# Substitutions in a minibinder against a GH25 family lysozyme

The target is a GH25 family lysozyme from Lactiplantibacillus plantarum.

Target sequence: MSLNGFDVASYQAGMNVGEVAGDFVLVKATEGIDYTNPEFNGHAKQTLSAGKKLGVYHFIRNDSDIKQQADYFLTVVKPYIGKAMLVLDFENTTGSTIQNQAGVGLAKQWLDYVYQQTGVRSVLYTGD

Starting binder sequence: QRRRRRRLGLRRGVMVEVPGRFILFRGEPDEDDEEIVEAVKEALSNEPIRSLIKAAFGENVVDKLESLESAEEVDVPEYDSNTSDSVRVRVKQ

The two are predicted to dock like this:
């Protein structure tokens, strides 16, 4: 039996994540250096209000500076530091193939930098 | 290697506890423990994923995940809305 949880992003606009069965919710916060999920704050608050474990995630890209991506993420998720898991989403997408040797280095840099800035180790979220 | 999406557009995964850290493997969780172990091992066959886990979590974590033979009922996630306590899932070797 695996852990029951799910992730949400802008596609789930209008969903009350507190009413969906699950023990944790991963909520997309940012991607790259300039995208914030418009549903982020709403879904994050719903998760906490329902008494569920909250994770907030950054979707890493290979086409912008890693420290800038991490700083952008930390700015957006600041209200939830200490209240949520910090999560790195290490997945390929159109225009950003991250799952290769160079991308491993970038992701490790992100993980190390966020730990340096917050004192909190991030969850790695990944899959093919 | 196969993944299923739920009707609500939700994606699910298997969260694995390692010393002081967590890894969440994306996938459709299944009631069959053998499929859960297979999904973890399939993700580790992706060399960039394996290399990142080794670099960020350590070779001992990679070795443990690659040697999984079975899974038992994982721990129910600990609820704690006011702390940094982590959700924990343990896969029996």
């Amino acid at each position: 039996m695996s852990l029951n949880g799910f992730d949400v992003a802008s596609y789930q606009a209008g969903m009350n994540v507190g009413e969906v069965a699950g023990d944790f919710v991963l909520v997309k916060a940012t991607e790259g250096i300039d995208y914030t999920n418009p549903e982020f704050n709403g879904h994050a608050k719903q998760t906490l209000s329902a008494g569920k474990k909250l994770g907030v995630y950054h979707f890493i890209r290979n086409d912008s500076d890693i420290k800038q991506q991490a700083d952008y993420f930390l700015t957006v998720v600041k209200p939830y530091i200490g209240k949520a898991m910090l999560v790195l989403d290490f997945e390929n997408t159109t225009g950003s193939t991250i799952q290769n040797q160079a991308g491993v280095g970038l992701a490790k840099q992100w993980l190390d930098y966020v730990y340096q800035q917050t004192g909190v180790r991030s969850v790695l979220y990944t899959g093919d | 290697q196969r993944r299923r999406r739920r009707r609500l557009g939700l994606r699910r995964g298997v969260m694995v506890e390692v010393p002081g850290r967590f890894i969440l493997f994306r996938g459709e969780p299944d009631e069959d423990d053998e499929e859960i172990v297979e999904a973890v091992k399939e993700a580790l066959s992706n060399e960039p994923i394996r290399s990142l886990i080794k670099a960020a979590f350590g070779e001992n974590v990679v070795d443990k995940l690659e040697s999984l033979e079975s899974a038992e009922e994982v721990d129910v996630p600990e609820y704690d809305s006011n702390t940094s306590d982590s959700v924990r899932v343990r896969v029996k070797q």

Nothing here has been measured: all structures and binding effects are computed predictions.

## Step 1: Leu8Ile, Arg26Leu and Leu52Tyr

This variant is predicted to bind far worse than the starting design, which remains the baseline. In the baseline, binder Arg26 forms a salt bridge with target Glu91, and Leu52, on binder helix 2, sits against target Phe90, Val104, Ala107, Lys108 and Leu124. The variant cannot be placed reliably, so its contacts are unknown. Losing the charge pair and crowding a mostly nonpolar patch are both plausible causes.

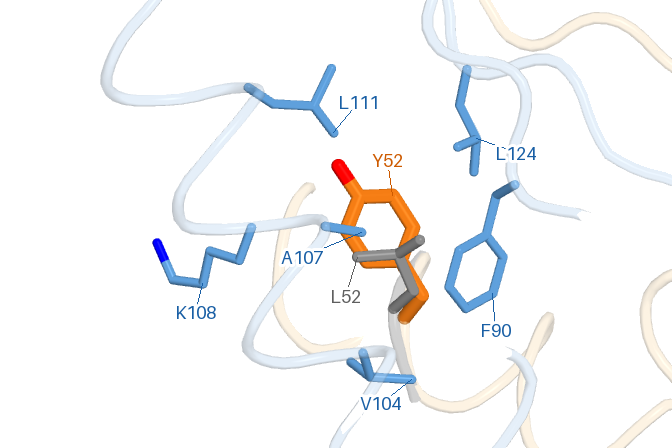
Leu52Tyr, with the old side chain in gray, the new one in orange, and target residues including Phe90, Val104 and Leu124 in blue. Here and below, any dashes link polar atoms that lie close in one sampled model; a bond that most other predictions lack is treated as absent in the text.

## Step 2: Leu24Trp and Glu73Ile

Predicted binding under Leu24Trp and Glu73Ile is preserved, and the baseline stays. On binder strand 2, Trp24 keeps leucine's backbone hydrogen bonds to target Leu124 and Thr126 and its contacts with Phe24, Leu26 and Tyr125, while also reaching Gly5 and Phe6. There seems to be room for a larger group here, with no evident net benefit. Binder position 73 loses only a glancing contact with target Met1.

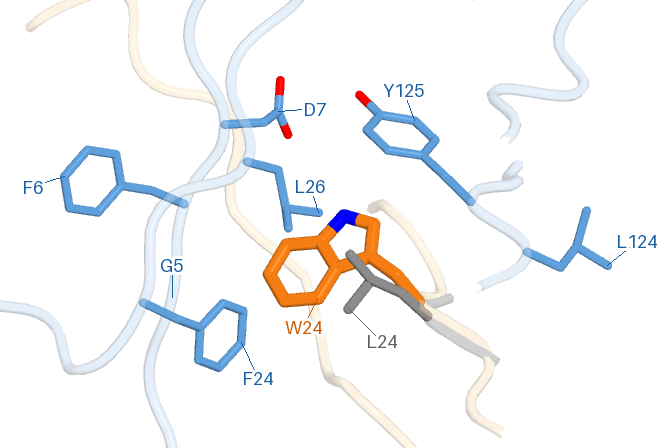
Leu24Trp among target Gly5, Phe6, Phe24, Leu26 and Tyr125.

## Step 3: Gln1Arg, Arg11His and Leu52Trp

One would expect this variant to bind far more weakly than the baseline, and it is dropped. Binder Arg11 forms salt bridges with target Asp7 and Glu91; the shorter, mostly neutral histidine loses both and meets Gly5 and Phe6 instead. Binder Trp52 leaves target Phe90 and Leu124 for Gln99, Asn100 and Gln101 as the binder shifts, suggesting it is too bulky for leucine's place.

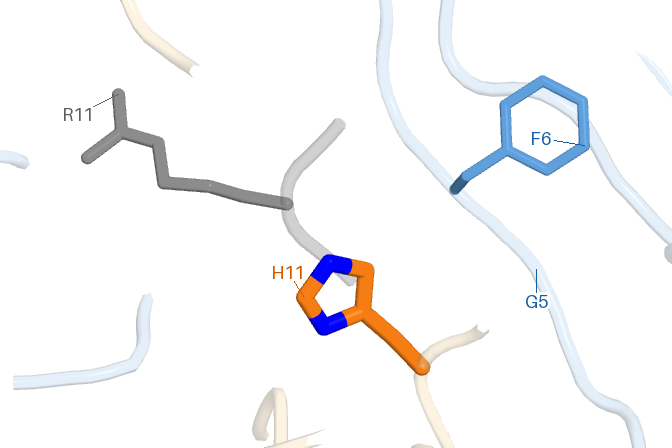
Arg11His near target Gly5 and Phe6, with the old binder overlaid on the new pose.

## Step 4: Phe25His and Leu52Ile

Introducing Phe25His and Leu52Ile is predicted to lower binding, so neither is kept. Binder Phe25 rests on target Thr126, whereas His25 hydrogen bonds to Glu91, Thr126 and Gly127. Binder Ile52 retains leucine's partners except target Lys108. Binder residues 21 and 25 now pair with the target backbone, so strand 2 may have slipped into a less favorable alignment.

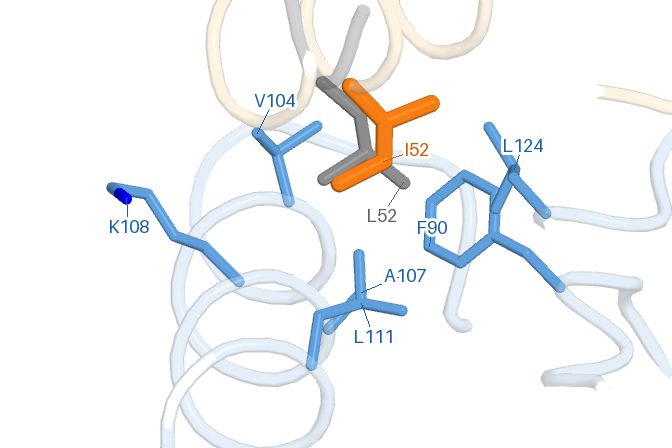
Leu52Ile beside target Phe90, Val104, Lys108 and Leu124.

## Step 5: Ile53Tyr and Asp85Lys

In the modelled complex, Ile53Tyr with Asp85Lys is a strongly affinity-reducing change, and the baseline stands. Binder Ile53 only grazes target Leu124, while Tyr53 presses on Leu124 and Thr126. Binder residues 24 and 26 lose their backbone bonds to target Thr126, perhaps because the ring wedges the strands apart. Binder position 85 gives up a faint contact with target Lys53.

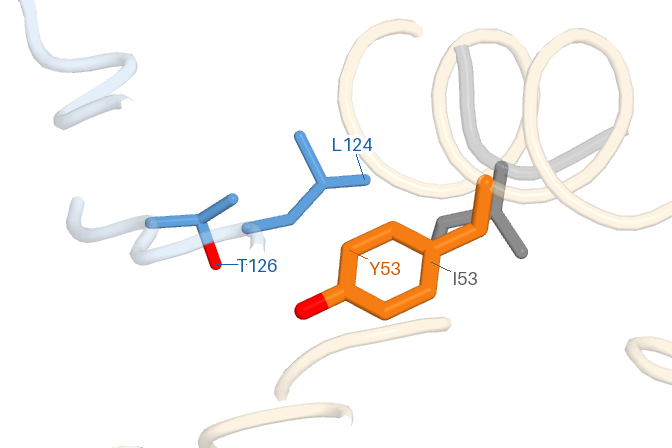
Ile53Tyr beside target Leu124 and Thr126.

## Step 6: Ile53Glu and Tyr79Glu

The prediction for this variant is much worse binding, and it is set aside. Binder Ile53 and Tyr79 lightly brush target Leu124 and Lys53, respectively, and the variant yields no trustworthy arrangement. A charge beside nonpolar Leu124 could be costly, but the contacts cannot settle the cause.

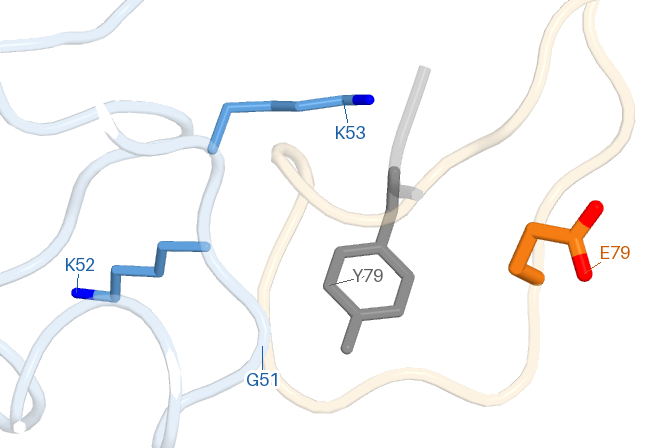
Tyr79Glu near target Gly51, Lys52 and Lys53, with the variant overlaid on the earlier pose.

## Step 7: Pro48Ala and Val74Met

Computed binding under Pro48Ala and Val74Met is about the same, so the baseline is unchanged. On binder helix 2, Ala48 keeps proline's contacts with target Gln99 and Asn100 and adds Phe90 as the binder resettles. Binder position 74 loses its marginal contact with target Met1 and Leu3.

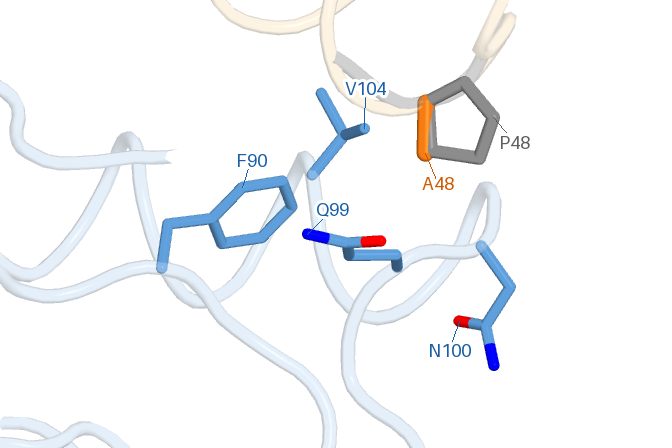
Pro48Ala beside target Phe90, Gln99 and Asn100.

## Step 8: Arg21Lys, Asn46Asp and Ile49Val

This variant would be expected to bind far more weakly than the baseline, and it is discarded. Binder Asn46 hydrogen bonds to target Gln99 and Asp128; aspartate loses both bonds and may repel Asp128. Binder Ile49 spans target Phe90, Gln99, Thr126 and Gly127, but the smaller valine reaches only Phe90. Binder Lys21, like arginine, leaves a positive charge near target Arg121.

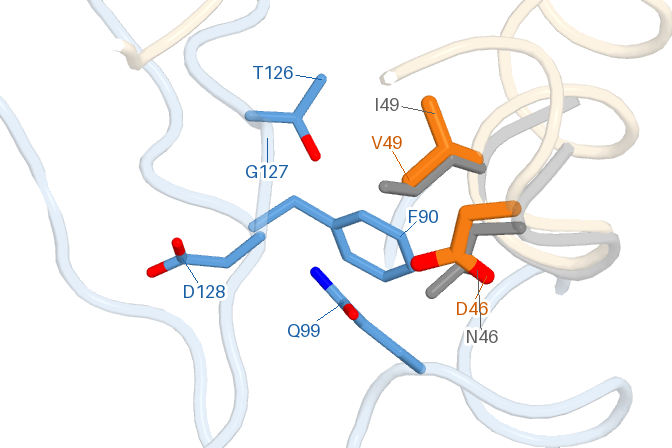
Ile49Val and Asn46Asp near target Phe90, Gln99 and Asp128.

## Step 9: Arg12Met and Phe25Asn

Introducing Arg12Met and Phe25Asn lowers predicted binding, and the baseline holds. Binder Met12 settles against target Phe6, which arginine only skims. Binder Asn25 bonds to target Glu91 and the Thr126 backbone, much as His25 does, and the binder again moves. A polar residue here may pull strand 2 out of its preferred alignment, though neither step isolates that effect.

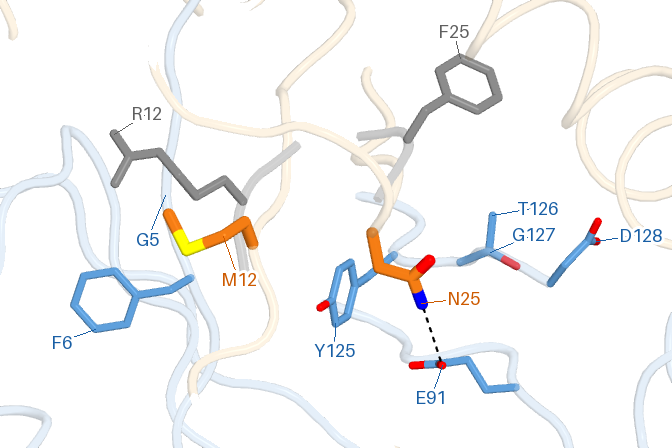
Phe25Asn and Arg12Met near target Phe6, Glu91 and Thr126, with the old binder overlaid on the new pose.

## Step 10: Gly13Ile and Leu24Ala

For the modelled complex, Gly13Ile with Leu24Ala is an affinity-enhancing change, and both enter the baseline. Binder Gly13 hardly meets the target, but Ile13 makes a backbone bond to target Gly5 and lies against Phe6, Phe24, Leu26 and Tyr125. Binder Ala24 releases target Phe24 and Leu26 while keeping its backbone bonds. The pair looks complementary, with alanine vacating space that isoleucine fills from strand 1, although neither is tested alone.

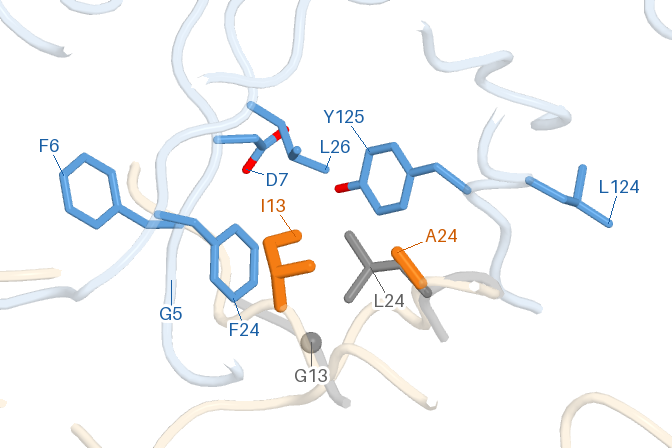
Leu24Ala and Gly13Ile among target Gly5, Phe6, Phe24, Leu26 and Tyr125.

## Step 11: Arg5Met and Tyr79Phe

This variant is predicted to bind about as well as the new baseline and is not adopted. Neither original binder residue holds a steady contact. Phe79 now lies against target Phe24, Lys53 and Met85, and Met5 brushes target Phe6 and Val20. The contacts do not explain why these additions bring no gain.

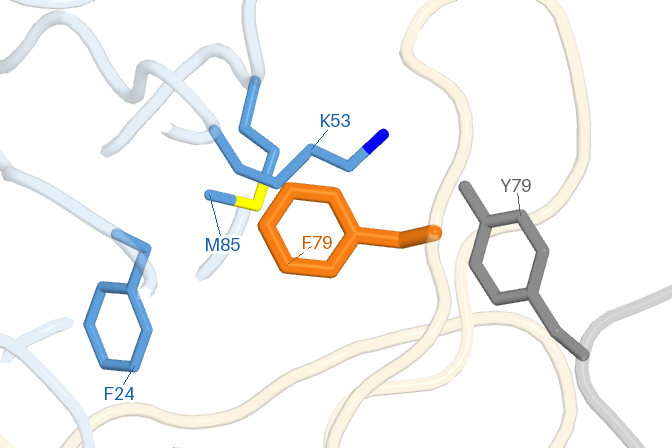
Tyr79Phe near target Phe24, Lys53 and Met85, with the old binder overlaid on the new pose.

## Step 12: Met15Ile and Phe22Asn

Predicted binding under Met15Ile and Phe22Asn is impaired, so both are dropped. Binder Ile15 keeps methionine's contact with target Phe24 but loses Met85. Binder Asn22 still touches target Val123 and gains a backbone bond to Leu124, yet a small amide probably covers valine less well than a phenyl ring does.

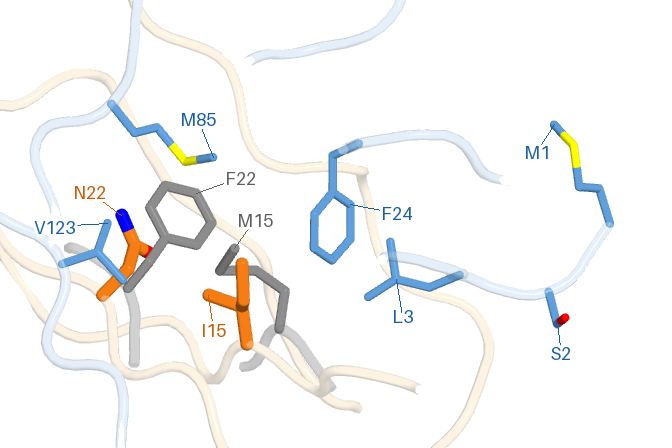
Met15Ile and Phe22Asn near target Phe24, Met85 and Val123.

## Step 13: Phe22Tyr, Leu52His and Ala56Leu

One would expect far weaker binding from this variant, and the baseline stays. Binder His52 loses target Ala107, Lys108 and Leu124, which the enlarged binder residue Leu56 takes over. A polar ring and extra bulk one turn along plausibly displace helix 2; binder Asn46 also loses its bond to target Gln99. Binder Tyr22 remains on target Val123.

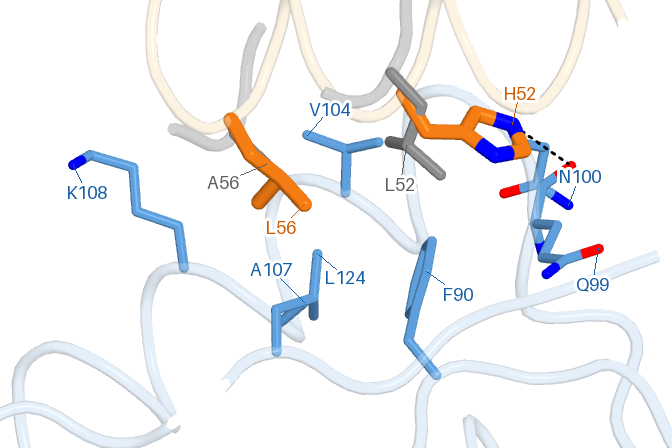
Leu52His and Ala56Leu near target Phe90, Val104, Lys108 and Leu124, with the old binder overlaid on the new pose.

## Step 14: Arg26Tyr and Leu52Trp

Introducing Arg26Tyr and Leu52Trp sharply lowers predicted binding, and neither is retained. No dependable bound structure emerges. Tyrosine cannot reproduce binder Arg26's salt bridge to target Glu91, and tryptophan may again be too large for the patch around target Phe90.

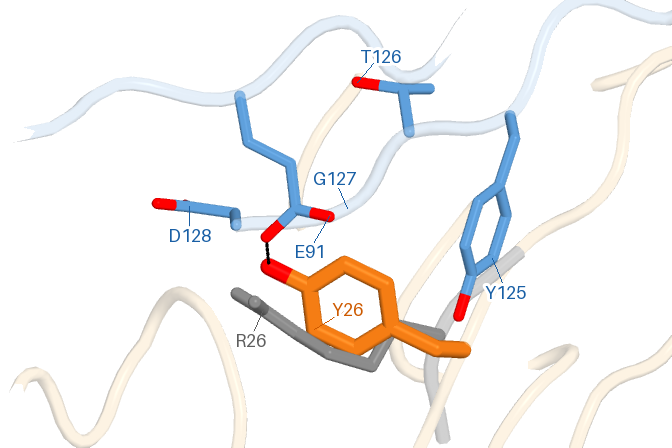
Arg26Tyr near target Glu91, Tyr125, Thr126 and Asp128.

## Step 15: Pro48Ala, Asp75Glu and Ser84Pro

In the computed complex, this combination enhances affinity, and all three substitutions join the baseline. Binder Ala48 again adds target Phe90. Binder Pro84 rests on target Met85, where serine has no lasting contact, while binder Glu75 stays unengaged. The shifted binder also regains a backbone bond from its Arg11 to target Asp7. Since Pro48Ala brings no gain in step 7, Pro84 may contribute, perhaps by stiffening its loop, but this is not isolated.

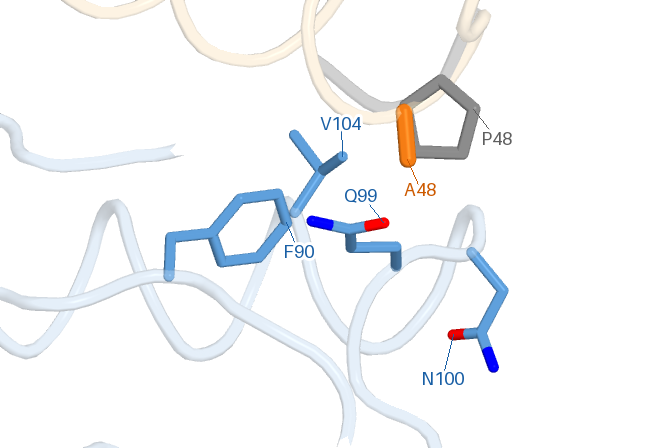
Pro48Ala with target Phe90, Gln99, Asn100 and Val104.

## Step 16: Phe22Leu and Ser86Gly

This variant is modelled as binding far worse, and it is not kept. Binder Leu22 stays on target Val123 but lacks phenylalanine's backbone bond to Leu124. Binder Gly86 loses serine's hydrogen bond to the target Leu3 backbone and may loosen its loop. Binder Arg11 and Arg12 also lose bonds to the target backbone as the pose changes.

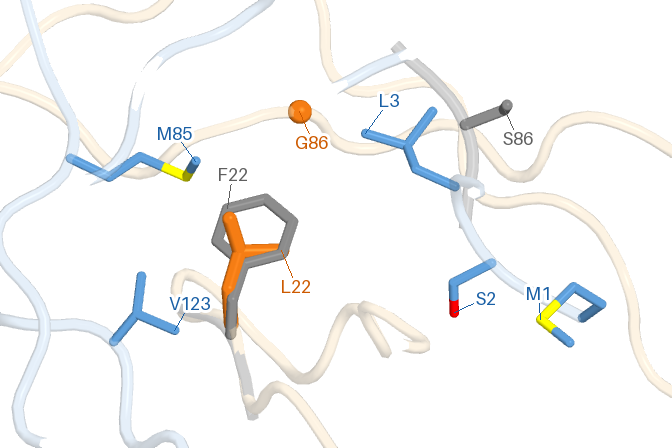
Phe22Leu and Ser86Gly near target Leu3, Met85 and Val123.

## Step 17: Arg4Glu, Ala43Leu and Tyr79Phe

Predicted binding under these substitutions is impaired, leaving the baseline in place. Each previously peripheral binder position gains partners: Glu4 meets target Val20 and Ala21, Leu43 meets Gly127 and Asp128, and Phe79 meets Met85. However, binder Arg11 and Arg12 lose their bonds to the backbone of target Asp7 and Ala21, which may outweigh the additions.

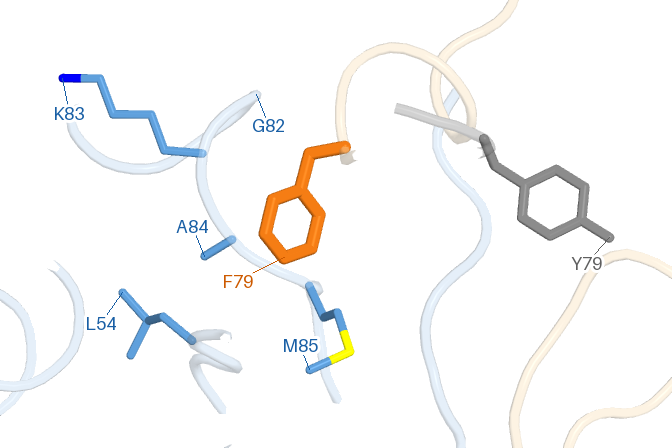
Tyr79Phe near target Lys83, Ala84 and Met85, with the old binder overlaid on the new pose.

## Step 18: Leu8Arg, Ala48Arg and Glu73His

Compared with the baseline, this variant is expected to bind far more weakly, and it is dropped. Binder Arg48 keeps target Gln99 and Asn100 but loses Phe90, suggesting a poor fit for a long, charged side chain. Binder His73 loses glutamate's hydrogen bond to the target Leu3 backbone. Binder Arg8 retains the backbone bond to target Gln12 and adds contact with Tyr11.

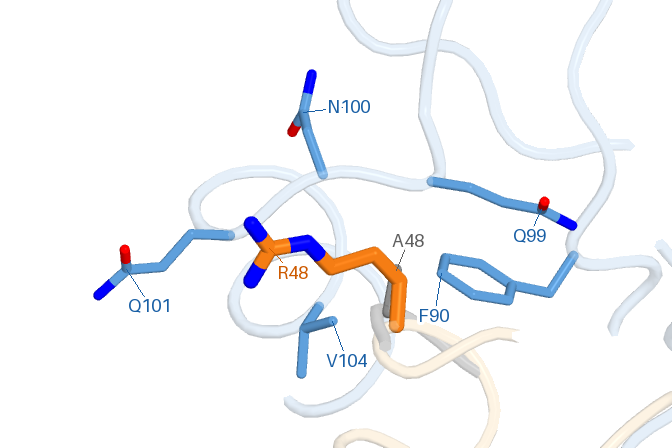
Ala48Arg beside target Phe90, Gln99 and Asn100.

## Step 19: Asn46Leu and Phe57Leu

Introducing Asn46Leu and Phe57Leu is predicted to lower binding greatly, so neither is carried forward. Binder Leu46 touches target Gln99, but its side chain cannot make asparagine's hydrogen bonds to Gln99 and Asp128. Binder Leu57 no longer reaches target Leu124 as the larger phenylalanine does. Either loss could be responsible.

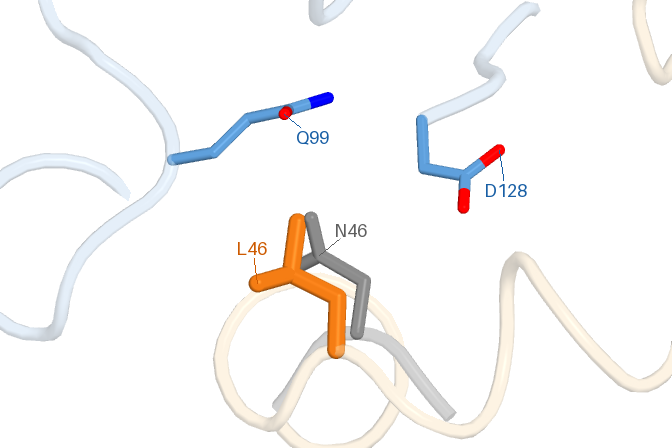
Asn46Leu beside target Gln99 and Asp128.

## The resulting design

The best design carries Gly13Ile, Leu24Ala, Pro48Ala, Asp75Glu and Ser84Pro. It is predicted to bind far better than the start, with a confidently modelled interface.

Final binder sequence: QRRRRRRLGLRRIVMVEVPGRFIAFRGEPDEDDEEIVEAVKEALSNEAIRSLIKAAFGENVVDKLESLESAEEVEVPEYDSNTPDSVRVRVKQ

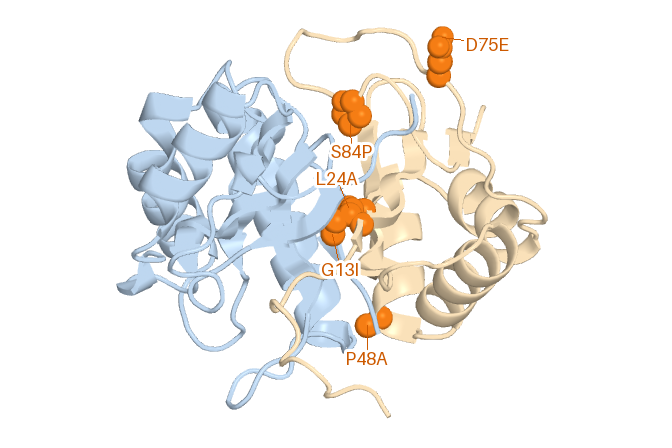
The final complex, with the target in pale blue, the binder in pale orange and side chains that differ from the start as orange spheres.

## What this target wants from a binder

The predictions favor backbone pairing on two fronts: binder residues 11 and 13 with target Asp7 and Gly5, and binder residues 22, 24 and 26 with target Leu124 and Thr126. Side-chain preferences are inferences, because every step combines substitutions.

For nonpolar contacts, they favor binder Ile13 with a small Ala24 against the target's Phe6, Phe24, Leu26 and Tyr125 cluster, and phenylalanine at binder positions 22, 25 and 57. Helix 2 fares best with a small residue at 48, isoleucine at 49 and leucine at 52, all facing target Phe90. Binder Pro84 may help by covering target Met85. For polar contacts, they favor binder Arg11 and Arg26 near target Glu91, and the neutral amide of binder Asn46 between target Gln99 and Asp128.

The predictions disfavor aromatic or polar residues at binder position 52, bulk or charge at 48 and 53, polar residues at 25, and added peripheral contacts that come at the expense of backbone pairing.